Substitutions in a minibinder against a bacterial response regulator receiver protein

The target was a response regulator receiver protein from bacteria.

Target sequence: MAFTMVEKSRKNILILDPERDTAELFTRALESHCYGYKCYWANNSQQAMSLFPDIPFSFVLADISMLQQDHFLLMDSIQKAACRTVVIVGAYLSERNDIKKAMEMGAAGYFIKPIAVSSLRKLIDDFSVSAST

Starting binder: GKEALKAFLEEQKEILEFREEMMPPSQNSIIFNNLFSNAYFFAKREGIKDLRALYEIMKKALSEDLTEEEIKQMSEEFEKFLKDNQ

Predicted complex (target, then binder):
């Protein structure tokens, strides 16, 4: 009973970022903010795709470099494997053309780096409220 | 200095303009909080202690690109951001 209710309310978040320090910061920020958030980290496409069969992700927080490196094949694969997963991309403003490509491929949003922890929490919360109804 | 502030403000204008191409107005809160984040890190880098003063400068610089309703929303959300980052 308790496991079932906790699992139904859980929001699994995949962090796609080449930098361990960033992934650790985001994980701590999100999991300490909301008990129902559970973060996973992948630093390459193979690792990322290995997680999707077993974990129903609500969100993907993707550094744009993770999508650029294989010419957006990972983005295409995520959208095919988990069409209801909300993809949010993070990038510097100088990478805006790649943000545009990600949005054209179905990303739900983006942020411009760097982002404060409080803004990251609000971003996920805002999408979570929309999806929960 | 003055050159760093000018470059910062131009970047925020570009971010706001890019928003108009990419996001529906219902997601303005996301972009506004991104601008607050940028101001926060700029203030830390430049040794600016008064984030509210920096915000007022940024708000003035962006005001021609925002409606009065958007400016009101942005200011209300900035107050929440400030409390969360105190």
């Amino acid at each position: 009973m308790a496991f079932t209710m906790v699992e139904k309310s859980r929001k699994n978040i995949l962090i796609l970022d080449p930098e361990r320090d960033t992934a650790e910061l985001f994980t701590r920020a999100l999991e300490s903010h909301c008990y129902g958030y559970k973060c996973y980290w992948a630093n390459n496409s193979q690792q990322a795709m290995s997680l999707f069969p077993d974990i129903p992700f609500s969100f993907v927080l993707a550094d744009i470099s993770m999508l650029q490196q294989d010419h957006f094949l990972l983005m295409d694969s995520i959208q095919k494997a988990a069409c209801r997963t909300v993809v949010i991309v993070g990038a510097y403003l100088s990478e805006r053309n790649d943000i545009k490509k990600a949005m054209e491929m179905g990303a739900a949003g983006y942020f411009i780096k760097p982002i404060a922890v409080s803004s990251l929490r609000k971003l996920i919360d805002d999408f979570s409220v929309s999806a929960s109804t | 200095g003055k050159e760093a502030l000018k470059a910062f403000l131009e970047e925020q204008k570009e971010i706001l303009e890019f928003r108009e191409e990419m996001m529906p107005p219902s997601q303005n809160s996301i972009i506004f909080n991104n601008l607050f984040s940028n101001a926060y890190f700029f203030a830390k880098r430049e040794g600016i202690k008064d984030l509210r003063a920096l915000y007022e400068i940024m708000k003035k610089a962006l005001s021609e690109d925002l409606t009065e309703e958007e400016i009101k929303q942005m200011s209300e959300e900035f107050e929440k951001f400030l409390k969360d980052n105190q």

All structures and changes in binding described here were predicted, and none was measured.

Round 1 made I15->V in the binder's first helix, where isoleucine lay against target L93 and I112. By the model, the variant was less likely to bind than the parent (the best design so far), which was kept. Valine only grazed L93 and lost I112, so it was probably too short for this hydrophobic patch.

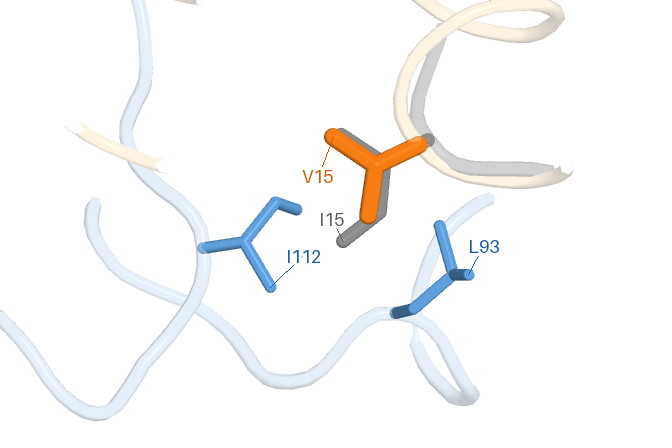
I15->V near target L93 and I112, with the old side chain gray, the new one orange and target residues blue. The close-ups each come from a single predicted structure, whose polar contacts are dashed; the discussion ignores those that don't recur across predictions.

Round 2 tried E77->D in helix 4, where glutamate just reached target K122. The predicted likelihood of binding stayed about the same, and so the parent stood. Aspartate made no lasting contact, though binder Q27 gained target F127 and binder S29 hydrogen-bonded to target D126. The contact with K122 seemed dispensable.

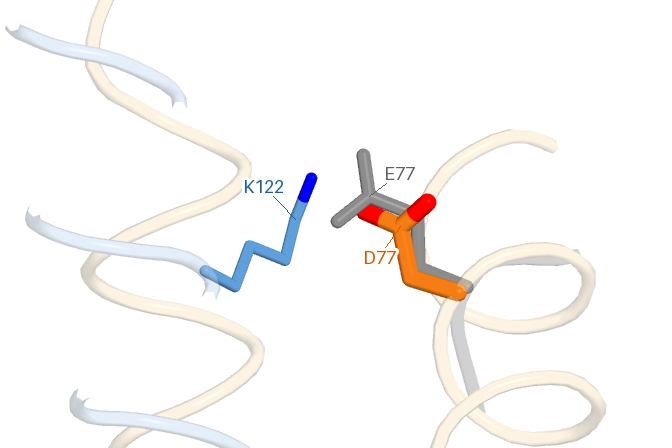
E77->D beside target K122.

Round 3 combined Q27->K/D84->E. The loop residue Q27 had brushed target A108 and F127, and D84 had brushed target S118. The model found the pair more likely to bind, and it became the parent. K27 lay loosely by target D126 and S130, while E84 still brushed S118. Binder I30 traded target F127 for D126, and binder I31 loosened from target Y110. A positive charge near D126 may have helped, but neither substitution was tested alone.

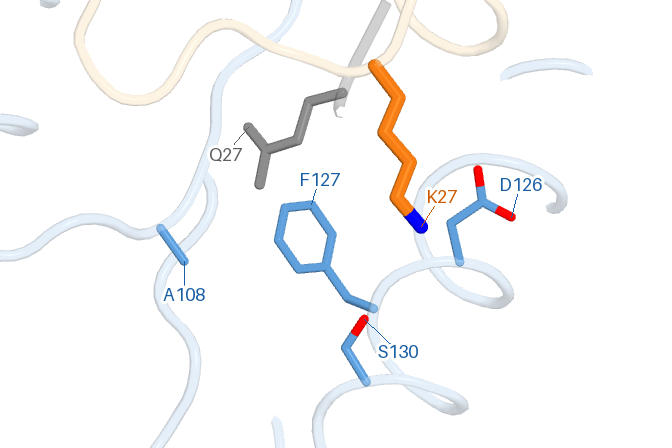
Q27->K with target A108, D126, F127 and S130.

In round 4, S29->E replaced a helix 2 serine that lightly touched target K122. Binding was about as likely as before, by the model, and the change was dropped. Glutamate touched K122 just as lightly and formed no salt bridge despite the opposite charge.

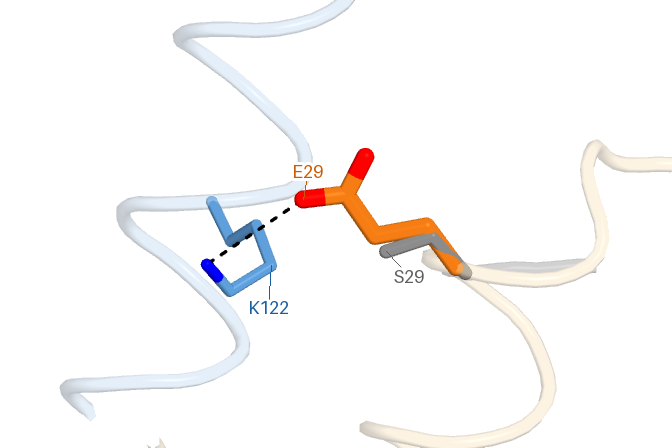
S29->E beside target K122.

Round 5 made E21->S in helix 1, where glutamate formed a salt bridge with target K100. This design was more likely to bind, by the model, and took over as parent. Serine scarcely reached K100, and binder M22 lost its contact with target Y110. The contacts did not explain the gain, although exposed salt bridges often contribute little because water competes for both charges.

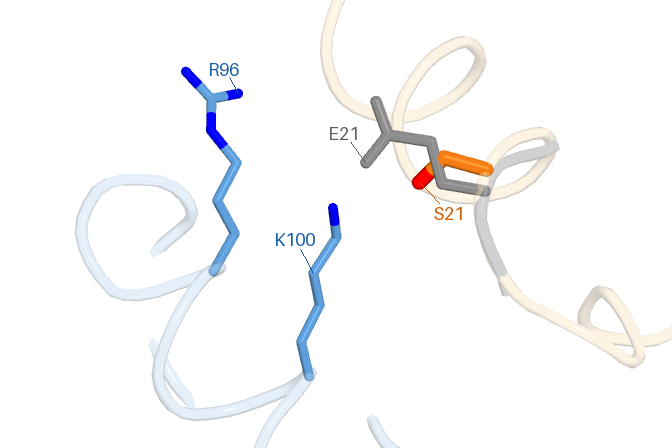
E21->S with target R96 and K100.

Round 6 paired I15->L/F81->Y. I15 had rested on target L93 and I112, and F81, in helix 4, on target A116. The model rated the variant far less likely to bind, and it was discarded. Leucine only skimmed both partners, while tyrosine shifted to target S118 and S119, hydrogen-bonding to S118. Binder I30 lost target L123 and D126, and binder S37 lost target I115. New hydrogen bonds elsewhere apparently could not offset the poorer packing, though the blame could not be divided.

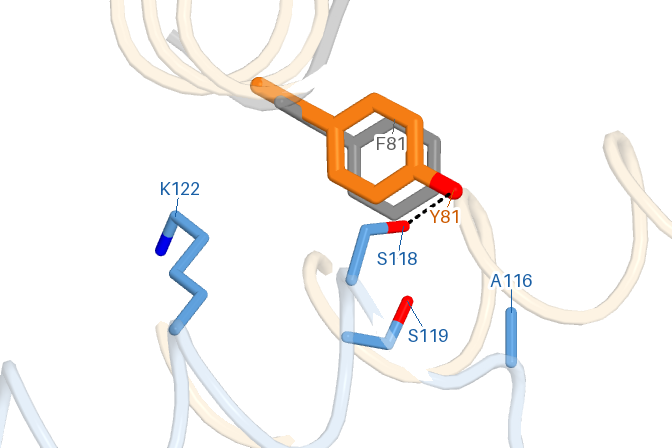
F81->Y with target A116, S118, S119 and K122, the old binder laid onto the new pose.

Round 7 introduced I31->G/F81->L. I31 had grazed target Y110, and F81 had covered target A116. Binding became far less likely, by the model, so the parent stayed. Neither new residue held a contact, and binder E14 lost target L93 and its salt bridge to R96. Glycine may have destabilized helix 2, leucine may have been too small to reach A116, or both.

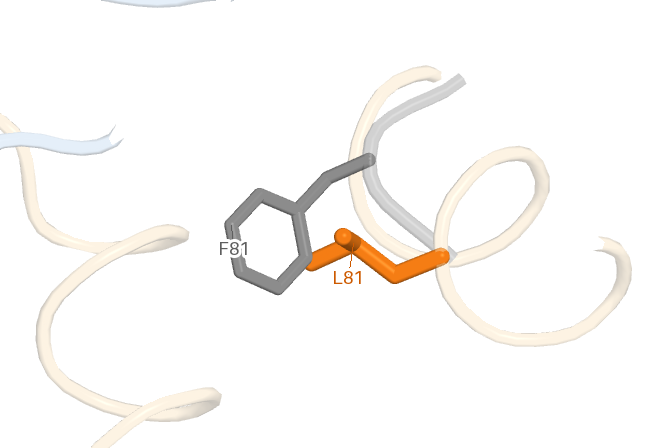
F81->L, the old binder laid onto the new pose, with no target residue close enough to draw.

Round 8 tested K27->I/N85->P. In this parent, K27 formed a salt bridge with target D126, and N85 hydrogen-bonded to target S118. The predicted chance of binding fell steeply, and the pair was rejected. Isoleucine had no stable partner, and proline only brushed target S118 and R121. Either lost polar interaction could have mattered, and proline may also have distorted the end of helix 4.

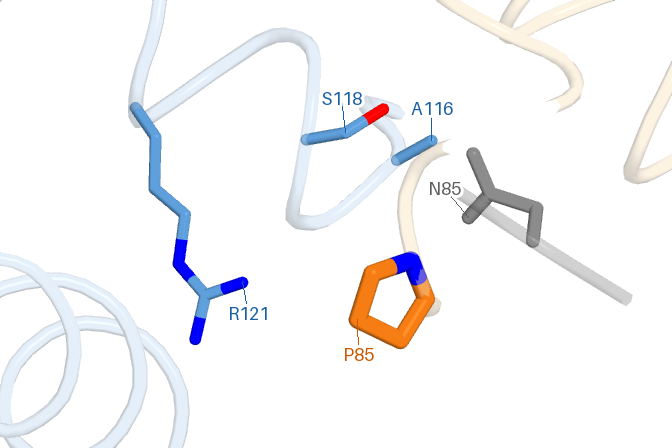
N85->P with target A116, S118 and R121.

Round 9 returned to I15->V on the current parent, where I15 still contacted target L93 and I112. The model judged it far less likely to bind, and it was set aside. Valine kept L93 but not I112, while binder E14 lost target L93 and binder N34 lost target F111. Helix 1 gained other contacts, but these seemingly could not replace the reach of isoleucine.

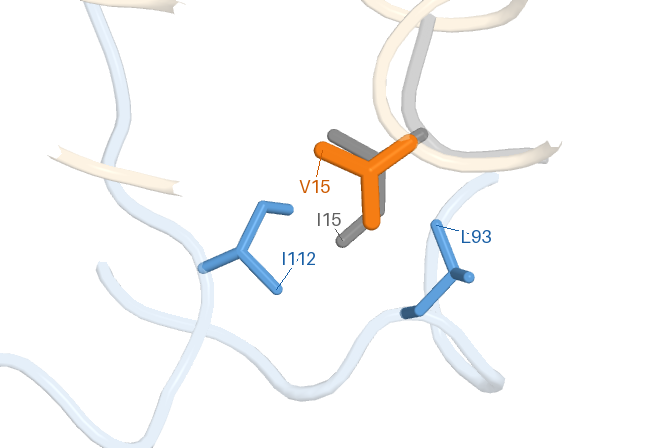
I15->V with target L93 and I112.

Round 10 made F18->V in helix 1, where the ring lay among target R96, I99, K100 and Y110. By the model, this left the binder far less likely to bind, and the parent remained. Valine reached only R96, and binder M22 shifted from target M103 to I99. A large ring was probably needed to fill the space bounded by I99, Y110 and the aliphatic stems of the basic residues.

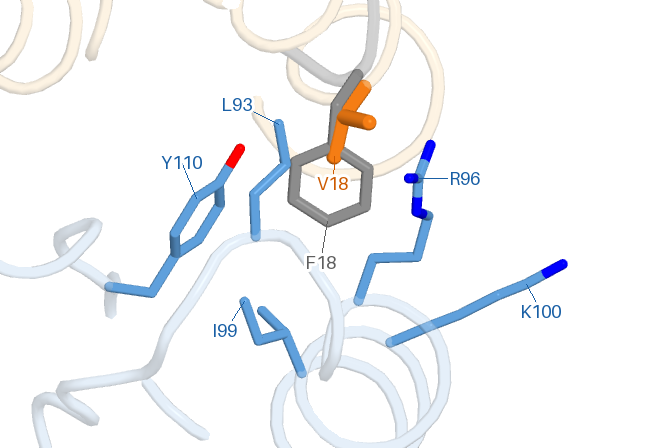
F18->V with target L93, R96, I99, K100 and Y110.

In round 11, N38->H changed a helix 2 asparagine that sat loosely by target I112, K113 and P114. The result was more likely to bind, by the model, and was carried forward. Histidine pressed against I112 and P114 and hydrogen-bonded to the backbone of both. Its ring probably filled a gap while satisfying exposed main-chain groups.

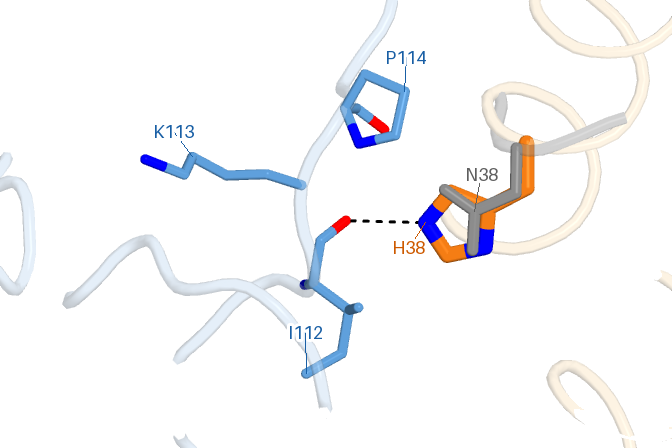
N38->H with target I112, K113 and P114.

Round 12 combined F36->L/S75->D, in helices 2 and 4, at positions with no persistent target contact. The model saw about the same likelihood of binding, and the parent was retained. Neither new residue reached the target either, which probably explained the tolerance.

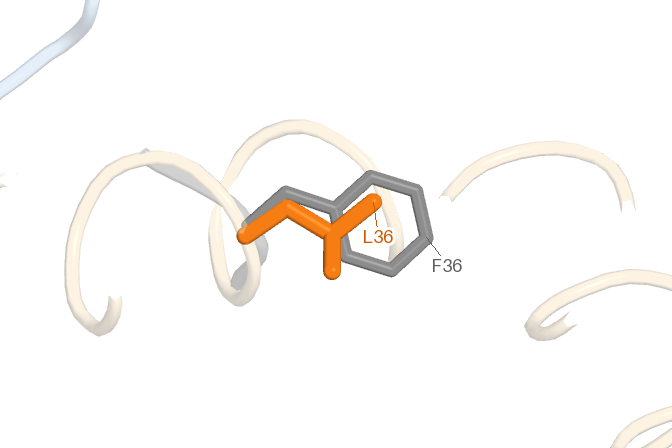
F36->L, with no target residue close enough to draw.

Round 13 tried E11->D in helix 1, where glutamate skimmed target L93. Predicted binding was essentially unchanged, and the substitution was not kept. Aspartate skimmed L93 too, suggesting that side-chain length mattered little at this edge.

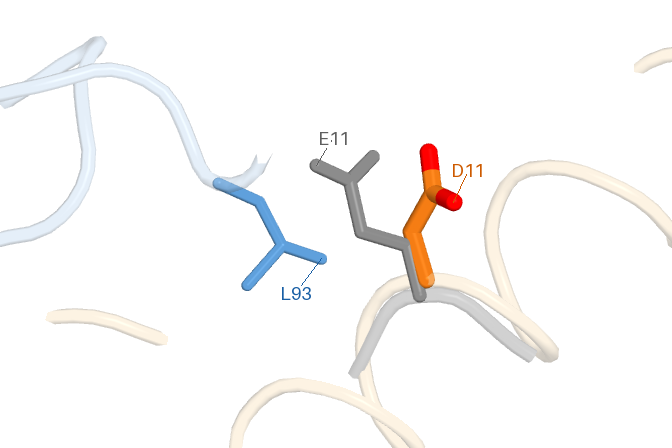
E11->D beside target L93.

Round 14 paired E14->A/F41->M. E14 had leaned on target L93 and formed a salt bridge with R96, and F41, in helix 2, had covered target P114, I115 and A116. The variant was less likely to bind, by the model, and was dropped. Methionine kept those contacts, whereas alanine lost the salt bridge and hardly reached L93. That pointed toward position 14, though a cost from methionine could not be excluded.

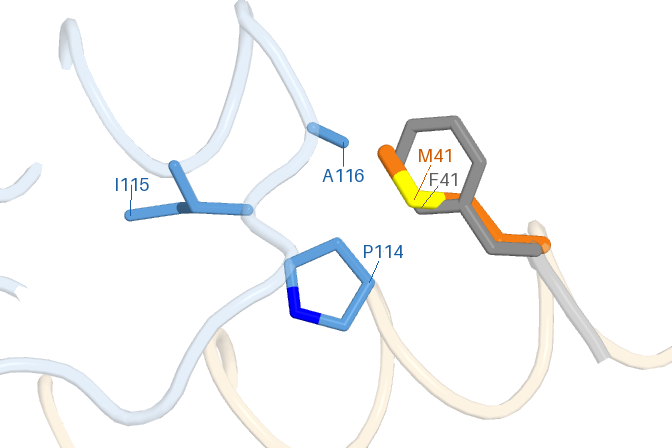
F41->M with target P114, I115 and A116.

Round 15 made E77->S, again at the glutamate that just reached target K122. The model found binding about equally likely, leaving the parent in place. Serine, like aspartate earlier, made no lasting contact, so a charge here appeared unnecessary.

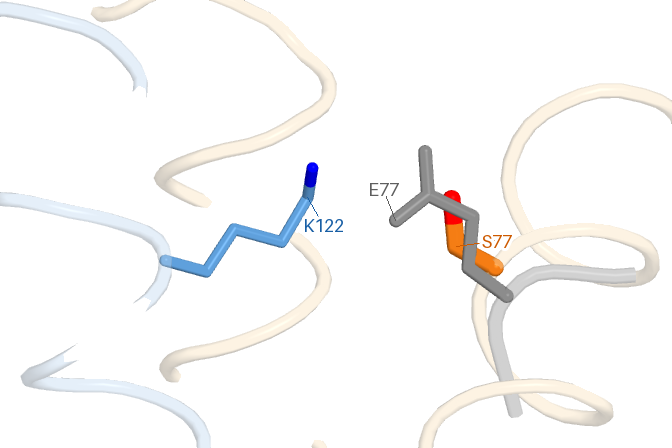
E77->S beside target K122.

Round 16 introduced E14->K/S37->E. E14 had contacted target L93 and R96. S37, in helix 2, had nestled against target I115 and A116, hydrogen-bonding to S119 and the A116 backbone. Binding was far less likely, by the model, and the pair was discarded. The binder could not be placed reliably, so no new contacts could be read. Lysine might have repelled R96, and glutamate might have been too bulky for the serine's site.

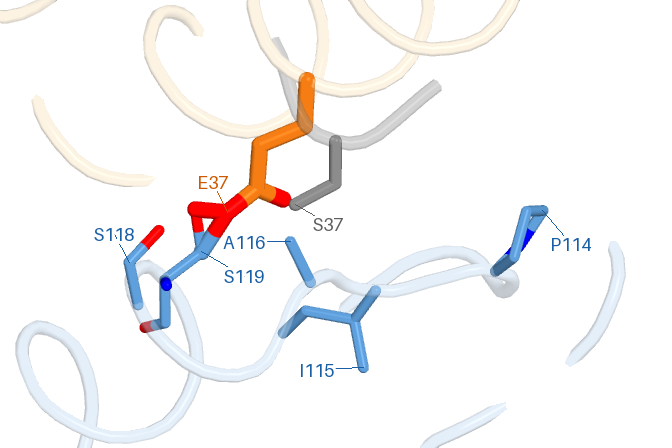
S37->E with target P114, I115, A116, S118 and S119.

Round 17 tested F18->N/N33->H. F18 had contacted target R96, I99, K100 and Y110, while N33, in helix 2, lay against target K122 and made a backbone hydrogen bond with S119. The model rated this far less likely to bind, and the parent stayed. Histidine still engaged S119 and K122, but asparagine retained only Y110, and binder M22 lost target K100 and M103. Given round 10, losing the ring was the likelier cause, though it was not isolated here.

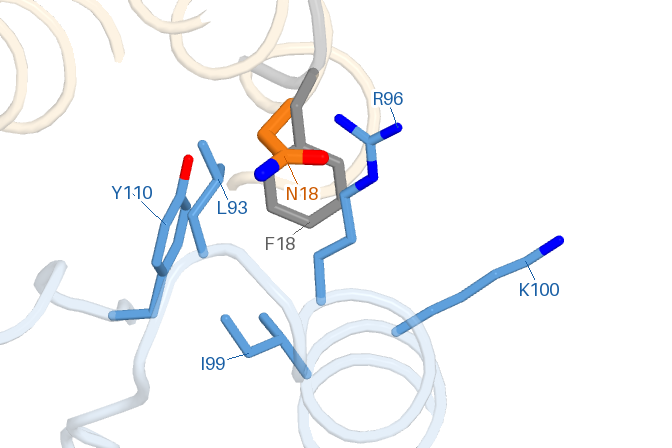
F18->N with target L93, R96, I99, K100 and Y110.

Round 18 combined S37->A/F41->H. Both old residues had touched target I115 and A116, with S37 hydrogen-bonding to A116 and S119 and F41 also covering P114. The modelled likelihood of binding dropped sharply, and neither change was kept. Alanine preserved the packing without the hydrogen bonds, and the more polar histidine reached only P114. Either loss could have weakened the hold on this loop.

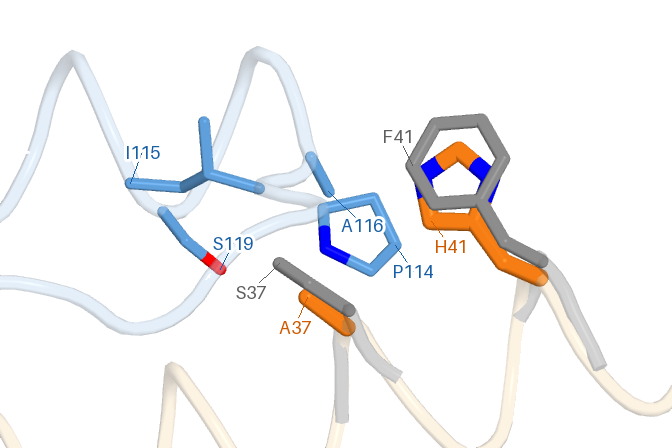
S37->A/F41->H with target P114, I115, A116 and S119.

Round 19 made F18->L/S21->K. F18 had sat among target R96, I99, K100 and Y110, and S21 had grazed K100. By the model, the variant was far less likely to bind, and it was rejected. No dependable bound arrangement emerged. Leucine may have underfilled the ring's site, and lysine may have been repelled by K100.

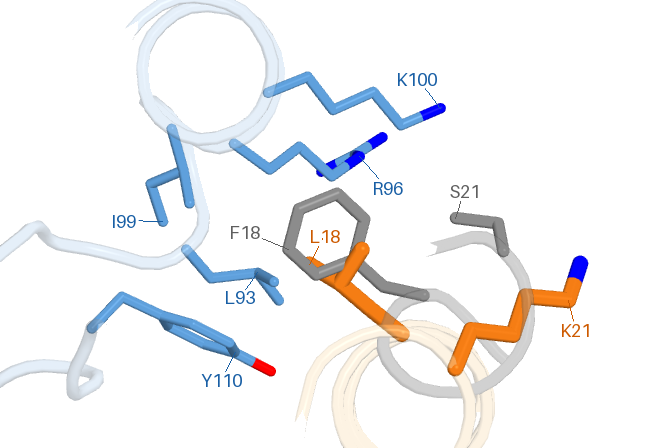
F18->L/S21->K with target L93, R96, I99, K100 and Y110.

The best design came from round 11 and carried E21->S/Q27->K/N38->H/D84->E. By the model, it was far more likely to bind than the starting binder, and its interface was predicted with confidence.

Final binder: GKEALKAFLEEQKEILEFRESMMPPSKNSIIFNNLFSHAYFFAKREGIKDLRALYEIMKKALSEDLTEEEIKQMSEEFEKFLKENQ

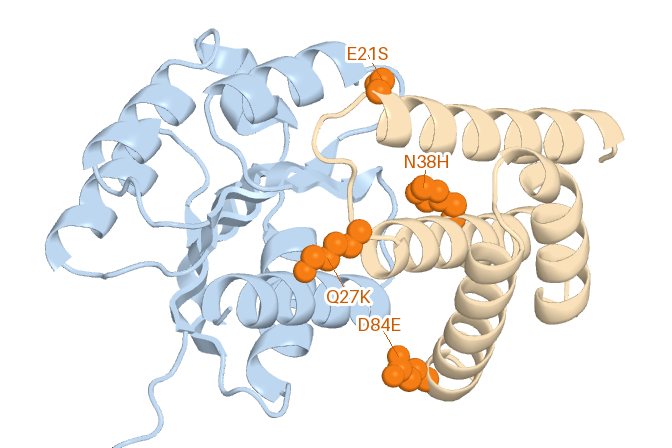
The final complex, with the target pale blue, the binder pale orange and side chains that differ from the start as orange spheres.

The predictions favored a binder whose first helix covered the target surface from L93 to Y110 and I112. The clearest needs were a large aromatic side chain at binder position 18 and isoleucine at 15, as valine at either cost predicted binding. Paired substitutions also supported glutamate at 14, facing target R96, while serine was preferred to glutamate at 21.

Along target I112 to S119, the predictions favored histidine at binder position 38, which both packed and hydrogen-bonded to the backbone. Evidence from pairs supported a small hydrogen-bonding residue at 37, hydrophobic bulk at 41, phenylalanine at 81, asparagine at 85 and lysine at 27, the last near target D126 and S130. Binder M22, I30 and N34 also carried the interface but were never varied, while positions 11, 29, 36, 75 and 77 tolerated the changes tried. The things to avoid appeared to be shrinking the hydrophobic anchors, crowding position 37, placing lysine opposite target R96 or K100, and putting glycine or proline in the contacting helices.